Designing a minibinder for the cell division protein FtsQ/DivIB

A hydrophobic helix face bordered by charged side chains, next to an exposed β-strand edge, sets a binder a mixed chemical problem: it must bury nonpolar surface, satisfy backbone hydrogen bonds and accommodate the charges. Such a site lies on the cell division protein FtsQ/DivIB of Nocardia beijingensis, addressed here with a 66-residue minibinder. All complexes are computer models, and every binding outcome is a prediction drawn from them.

Target sequence: MRTVRIEGAVAVPEQQVRDVLEIPSGRSIFRIDTNAVARRVASIPKVRTARVQRVFPATVRVTVVERTAVLFYDSQDGAHLLDADGVEFAVEPTPIGVPKLITDHPGGADPVTRAAVSVLAIVPPALAVQVSEVAARSISDISLNLKDGRTVLWGGSDDAERKAAVVLPLLTRPGTVFDVSSPNLVTVK

Starting binder: MSKKPSNGGEGDSTYTWEDLLKLFKEMFREAESSSASSRRARRELRRQLAIFLDLAKEQEARRRRQ

The two are predicted to dock like this:
Amino acid sequence: MRTVRIEGAVAVPEQQVRDVLEIPSGRSIFRIDTNAVARRVASIPKVRTARVQRVFPATVRVTVVERTAVLFYDSQDGAHLLDADGVEFAVEPTPIGVPKLITDHPGGADPVTRAAVSVLAIVPPALAVQVSEVAARSISDISLNLKDGRTVLWGGSDDAERKAAVVLPLLTRPGTVFDVSSPNLVTVK
Amino acid sequence: MSKKPSNGGEGDSTYTWEDLLKLFKEMFREAESSSASSRRARRELRRQLAIFLDLAKEQEARRRRQ
Repeated sequence: MRTVRIEGAVAVPEQQVRDVLEIPSGRSIFRIDTNAVARRVASIPKVRTARVQRVFPATVRVTVVERTAVLFYDSQDGAHLLDADGVEFAVEPTPIGVPKLITDHPGGADPVTRAAVSVLAIVPPALAVQVSEVAARSISDISLNLKDGRTVLWGGSDDAERKAAVVLPLLTRPGTVFDVSSPNLVTVK
Repeated sequence: MSKKPSNGGEGDSTYTWEDLLKLFKEMFREAESSSASSRRARRELRRQLAIFLDLAKEQEARRRRQ
């Protein structure tokens, strides 16, 4: 192997990707275990997936898909970033344009945290862009605080399609609290 | 012989799927008549309305079987 080409590394420095490849200098590309190399690259916390391809005669191409924050929670050491899979992958200064999770015991292993991420994945994009905070008291008591001060009471992950179908027309009504937790009979205050 | 309206609490409004269908139709009508509304936004509204109608039919069918 003579050349390594790295694609998709924006937030992850390319040198960090190179450092985990562990490919011996001068090894034939036919003797590289590309699955093992891909697994090492994917062990980088900000890397969601990695693909490693042989490119004849002496190139290895590494394609990285990075994790994107969809939610964060505050801690003493900074903002803990969560991706769409519910994976906690970084601690950074408070991100811009990412909603804040408010829950008692936040973390990637916390079922309530995972439920909050799941709700964000299923709300219509037109609602998702308006959310500033996700308040999660339990897996069945999740609320969306909007940037304009309105609140959507979502409830749990049950009936997700029905809740998603009713929430946009309901939001055209005047009011401050929009309850879609029982989607067969929704309310506005 | 009509009974008193069963409006819940102070300022609360309750919406059925039929009520929400009317609101969807208003949203679509306004998007169609607005020169500022994009083709993409109107296409998304049509998609969402189709999903809503499919779910409303499923809900009605379930109610009739009981």

A short binder strand pairs with the target through backbone hydrogen bonds, Ser13 to target Val188 and Tyr15 to target Val186. Two binder helices cover the target helix running from Glu161 to Thr172. Each mutant is built on and compared with the template, the best design up to that point. Mutations are always in the binder.

1. With F24W, D54R and Q59H, computed binding goes up. In the first helix, Trp24 keeps phenylalanine's contact with target Pro169 and adds a hydrogen bond to the backbone of target Ala165, something an indole NH can do and a phenyl ring cannot. In the second helix, Arg54 forms a salt bridge with target Glu161, where Asp54 made no lasting contact. His59 gives up glutamine's hydrogen bond to target Arg162. The new bonds plausibly outweigh that loss, and all three mutations enter the template.

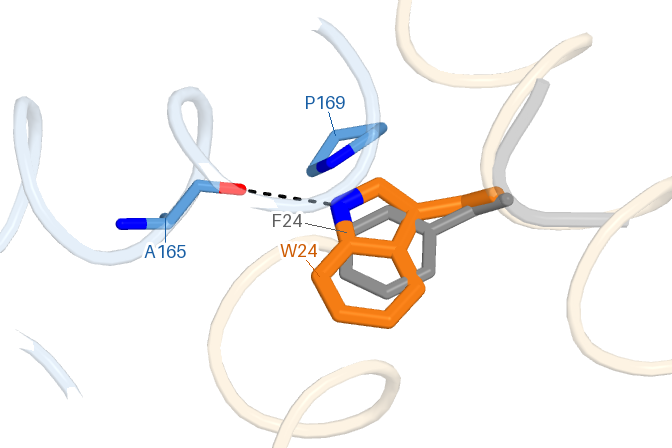
F24W beside target Ala165 and Pro169, with the old side chain gray, the new one orange and target residues blue. The close-ups each come from a single predicted structure, whose polar contacts are dashed; a bond that most other predictions lack is treated as absent in the text.

2. The mutant carrying W17L, E26V and M27S comes out far behind in the prediction. No reliable complex emerges, so only the template's contacts can guide us. All three positions are in the first helix: Trp17 rests on target Val166, Glu26 grazes target Arg173, and Met27 covers target Leu168, Pro169 and Thr172. Shrinking two hydrophobic contact residues at once probably leaves too little surface buried.

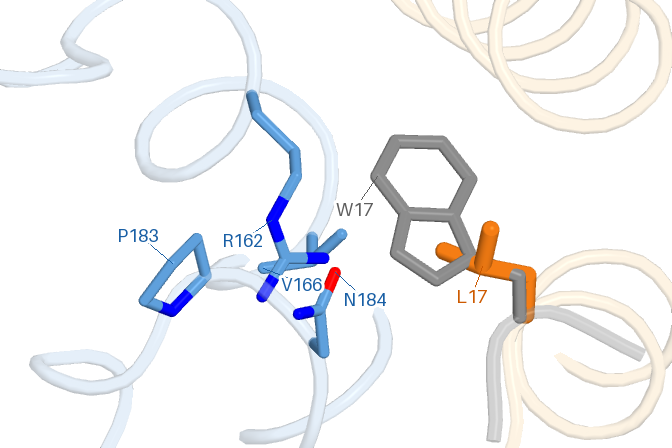
W17L with target Arg162, Val166, Pro183 and Asn184.

3. Combining D12S, L20H and E26D sends computed binding sharply down. The model cannot place this binder with confidence. Asp12 and Glu26 touch the target only lightly, whereas Leu20, in the first helix, sits against target Val166, Pro169 and Val186. A polar imidazole in that nonpolar setting is the likeliest cause, though it is not tested alone.

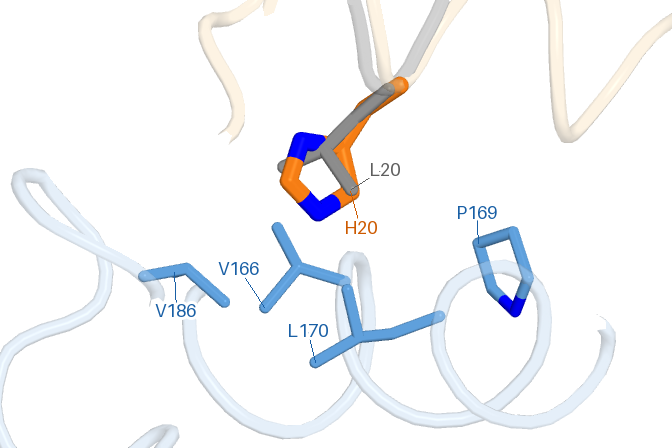
L20H among target Val166, Pro169, Leu170 and Val186.

4. T14V, E26A and F52V together come out behind in the prediction. On the strand, Val14 only brushes target Leu185 and Thr187, against which threonine rested. Ala26 loses a faint contact with target Arg173. In the second helix, Val52 still meets target Ala165, but offers much less surface than phenylalanine. Any of these small losses may contribute.

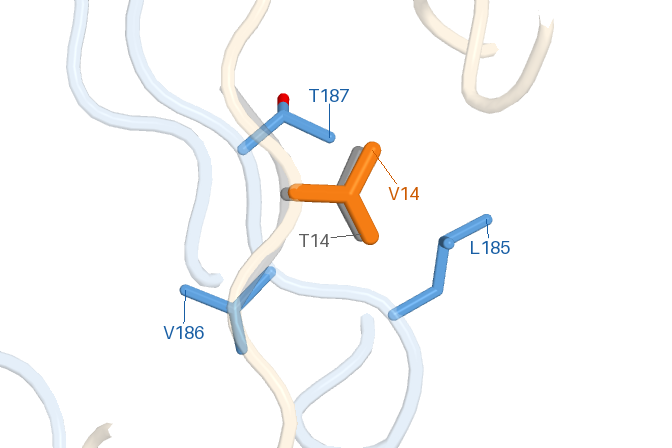
T14V alongside target Leu185, Val186 and Thr187.

5. S13T with T14A leaves computed binding about level. Thr13 retains the hydrogen bond to target Val188, as expected of a bond between backbones. Ala14 loosens the contact with target Leu185 and Thr187, while binder Asp12 settles against Thr187. The strand appears tolerant of these side chains, and the template is unchanged.

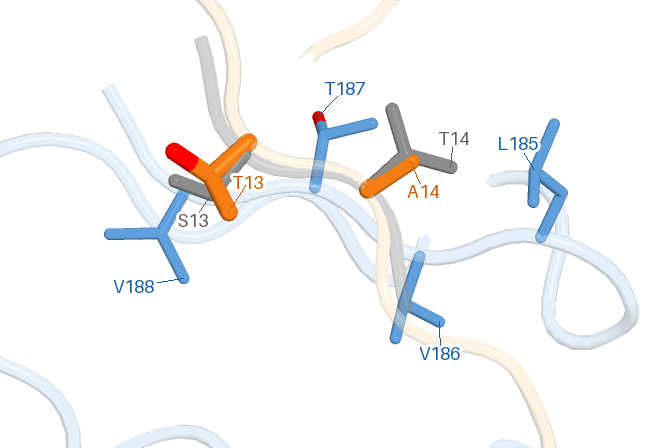
S13T and T14A opposite target Leu185, Val186, Thr187 and Val188.

6. When S13T and T14A are joined by M27L, the mutant comes out ahead in the prediction. The strand pair made no difference by itself, so the gain points to Leu27. It touches the same target residues as methionine, Leu168, Pro169 and Thr172; a branched, less flexible side chain may fit them more snugly or lose less freedom on binding. All three mutations are carried forward.

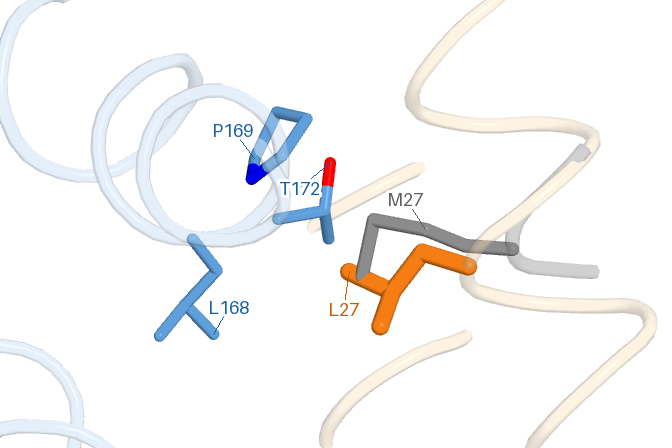
M27L against target Leu168, Pro169 and Thr172.

7. After T13V, A14P and R54Q, computed binding is essentially unchanged. Val13 preserves the backbone bond to target Val188, and Pro14 skims the target strand as alanine did. Gln54 forfeits the salt bridge and binder Leu55 also leaves target Glu161, while binder Gln48 reaches target Ala164. The bridge therefore seems dispensable, unless the other changes compensate. The template stands.

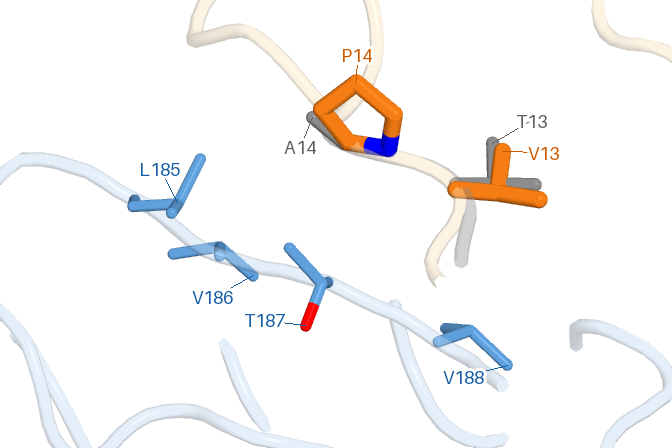
T13V and A14P facing target Leu185, Val186, Thr187 and Val188.

8. A14E, E44I and F52V bring computed binding far down. No dependable binding arrangement is found. In the template, Glu44 of the second helix lies against target Pro125, and Phe52 covers target Ala165 and Val166. Val52 still allowed a complex in mutant 4, so Ile44 or the new charge beside the target strand probably adds to the damage.

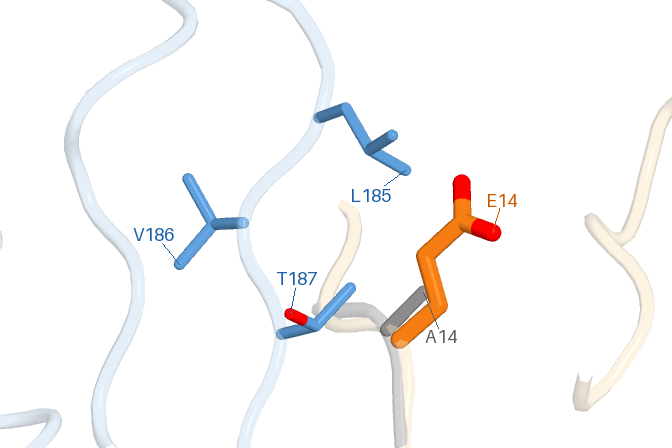
A14E near target Leu185, Val186 and Thr187.

9. K4N and D12R, both in the N-terminal loop, put the mutant ahead in the prediction. Position 4 makes no lasting contact before or after. Asp12 only grazed target Val188 and Lys189, but the longer Arg12 lies along target Thr187 and Lys189; binder Gln48 also meets target Ala164. Since arginine and lysine are both positive, added packing is a likelier explanation than charge. The pair joins the template.

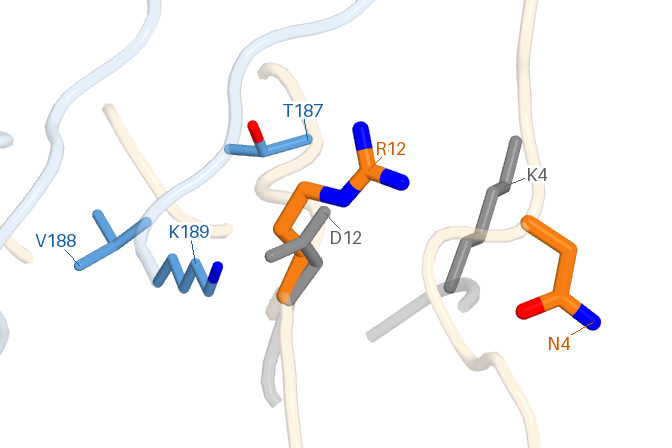
The K4N and D12R mutant, with target Thr187, Val188 and Lys189.

10. With S6K and G8D, computed binding holds steady. Neither loop position engages the target in either form, so the new charges presumably stay in solvent. Binder Arg62 moves away from the like charge of target Arg162, with no evident benefit. Neither mutation is kept.

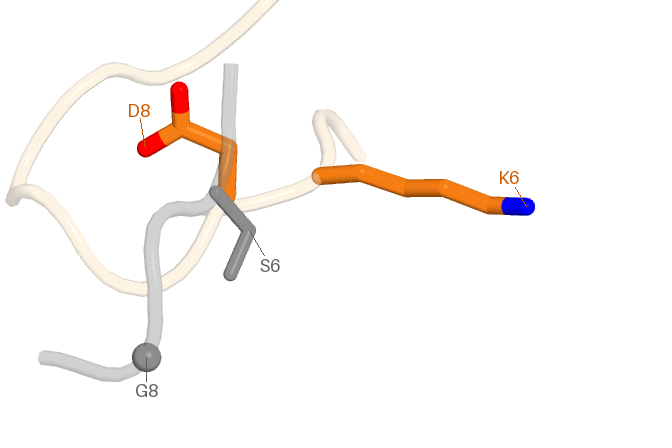
S6K and G8D, with the old binder overlaid on the new pose and no target residue close enough to draw.

11. S6K, E10R and E60R come out about even with the template in the prediction. In the loop, Lys6 now brushes target Leu185 and Arg10 brushes target Lys189, while position 60 in the second helix remains out of contact. Such glancing encounters seem to add little, and the template is retained.

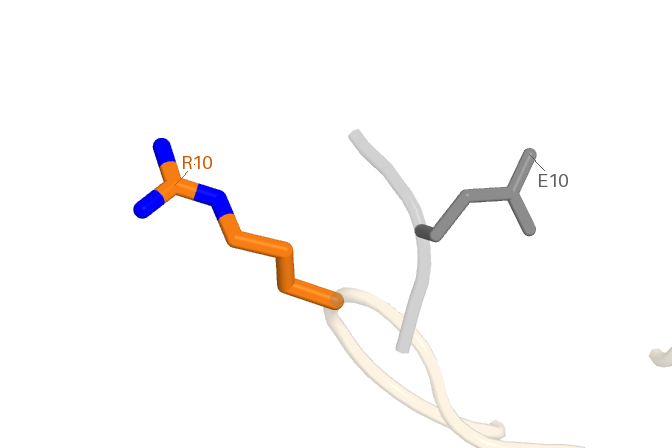
E10R, with the old binder superimposed on the new pose and no target residue near enough to show.

12. Computed binding goes down with M1Q and S33R. Neither the N-terminal residue nor position 33 in the first helix contacts the target, before or after. Elsewhere, binder Trp17 gains a contact with target Val166 and binder Gln48 loses its contact with target Ala164. These shifts offer no clear explanation.

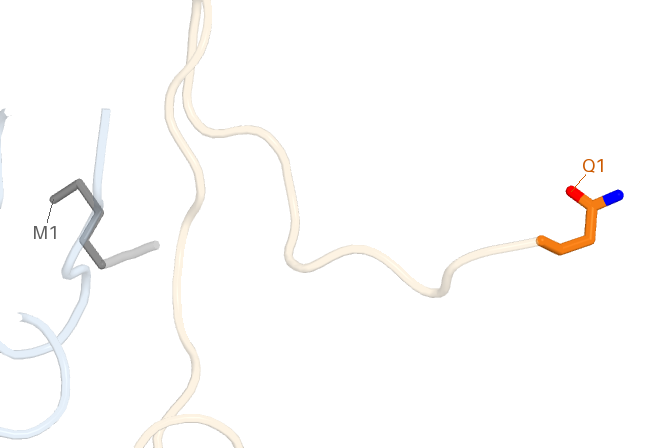
M1Q, with the old binder laid over the new pose and no target residue within drawing range.

13. The combination of T13V, L27E and F52N falls far behind in the prediction. The model yields no trustworthy complex. Val13 was tolerated in mutant 7, which directs suspicion to the helices. Glu27 would put a charge against target Leu168 and Pro169, and Asn52 an amide against target Ala165 and Val166. Both would shed water without finding good polar partners.

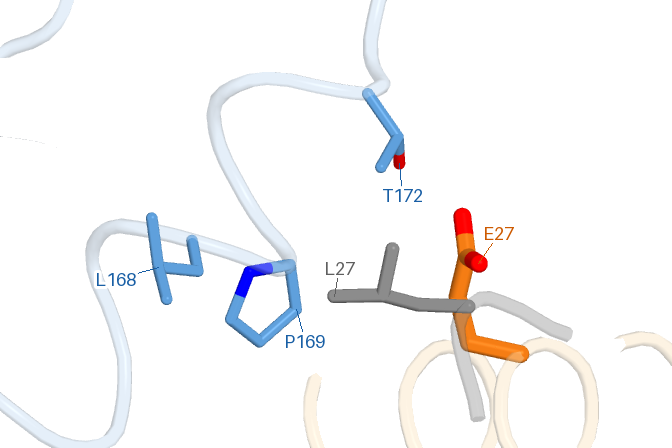
L27E next to target Leu168, Pro169 and Thr172.

14. For L27K, I51V and F52Y, computed binding goes down steeply. Lys27 keeps only a trace of leucine's contacts, at target Thr172. Val51 draws back from target Glu161, and Tyr52 holds target Ala165 but loses Val166. Binder Glu26 loses a salt bridge to target Arg173, and binder Glu44 and Gln48 leave target Pro125 and Ala164. New contacts from binder Trp17 and Leu20 evidently do not compensate.

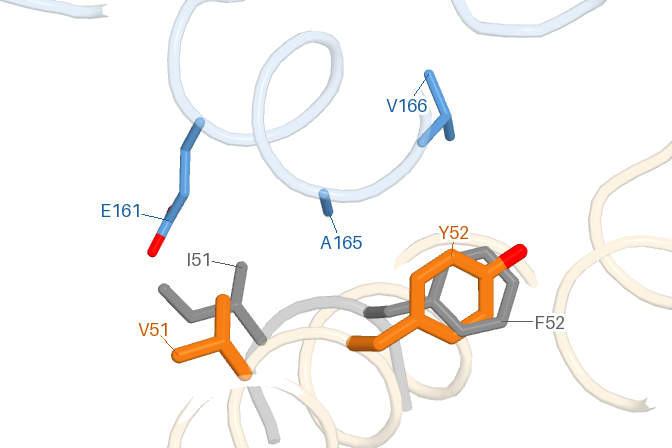
F52Y and I51V with target Glu161, Ala165 and Val166.

15. K3I, L23F and R54K leave the mutant behind in the prediction. Position 3 stays clear of the target. In the first helix, Phe23 meets target Pro169 and Arg173 just as leucine did, while Lys54 reduces the salt bridge with target Glu161 to a light touch. Binder Trp17 and Leu20 gain contacts, and binder Gln48 loses one. Because mutant 7 tolerated losing the bridge, a poorer fit of the bulky Phe23 is possible, but the contacts do not settle it.

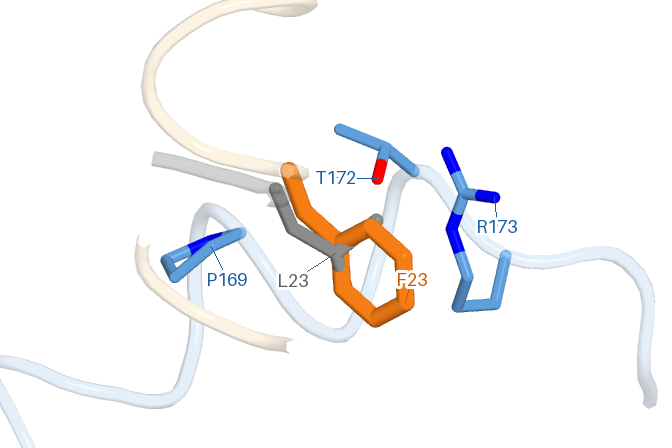
L23F beside target Pro169, Thr172 and Arg173.

16. L27K with F52Y takes computed binding far down. Lys27 makes no lasting target contact, Tyr52 again loses target Val166, and binder Glu44 and Gln48 again disengage. I51V was thus not needed for the large drop in mutant 14. Lysine's charge probably suits the nonpolar patch poorly, and tyrosine's hydroxyl may disturb the second helix's seating, but their effects are not separated.

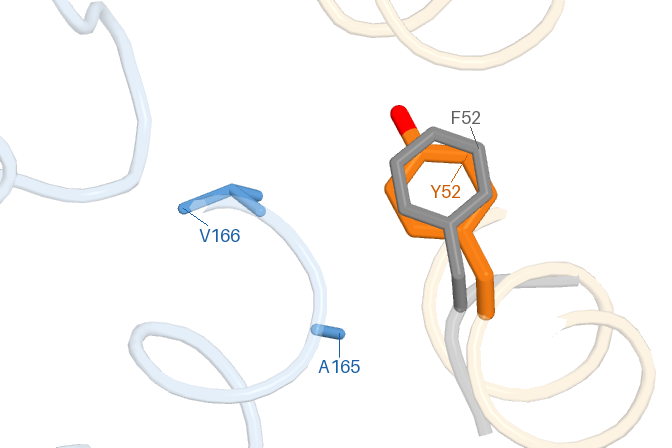
F52Y facing target Ala165 and Val166.

The best design overall is mutant 9, which carries K4N, D12R, S13T, T14A, F24W, M27L, D54R and Q59H. Its interface is modeled with confidence, and it comes out far ahead of the starting binder in the prediction.

Final binder: MSKNPSNGGEGRTAYTWEDLLKLWKELFREAESSSASSRRARRELRRQLAIFLRLAKEHEARRRRQ

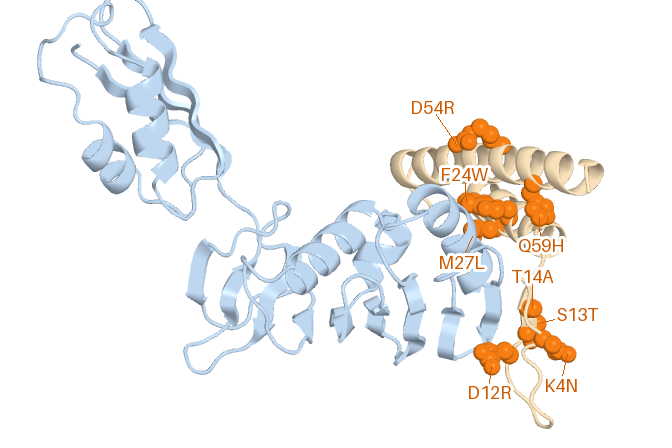
The final complex, with the target pale blue, the binder pale orange and side chains that differ from the start as orange spheres.

For this target, the predictions favor hydrophobic cover of the helix from Ala165 to Thr172. The best-supported choice is binder Leu27, against target Leu168, Pro169 and Thr172. Binder Leu20, Leu23 and Phe52 extend that cover, and Trp24 adds a hydrogen bond to the target backbone. Binder Trp17 rests on target Arg162.

At the strand, the predictions favor keeping the backbone pairing through binder positions 13 and 15, with Tyr15 against target Leu170, Arg173 and Val188. Position 13 accepts serine, threonine or valine, and position 14 threonine, alanine or proline. A long side chain at position 12 appears useful for reaching target Thr187 and Lys189. Salt bridges from binder Glu26 to target Arg173 and from binder Arg54 to target Glu161 suit the rim, though the latter seems optional.

The predictions give no reason to add charge at loop positions away from the target. They weigh most heavily against polar or charged residues at binder positions 20, 27 and 52, and also against shrinking Trp17 or Phe52, although each of these changes appeared only in combination with others.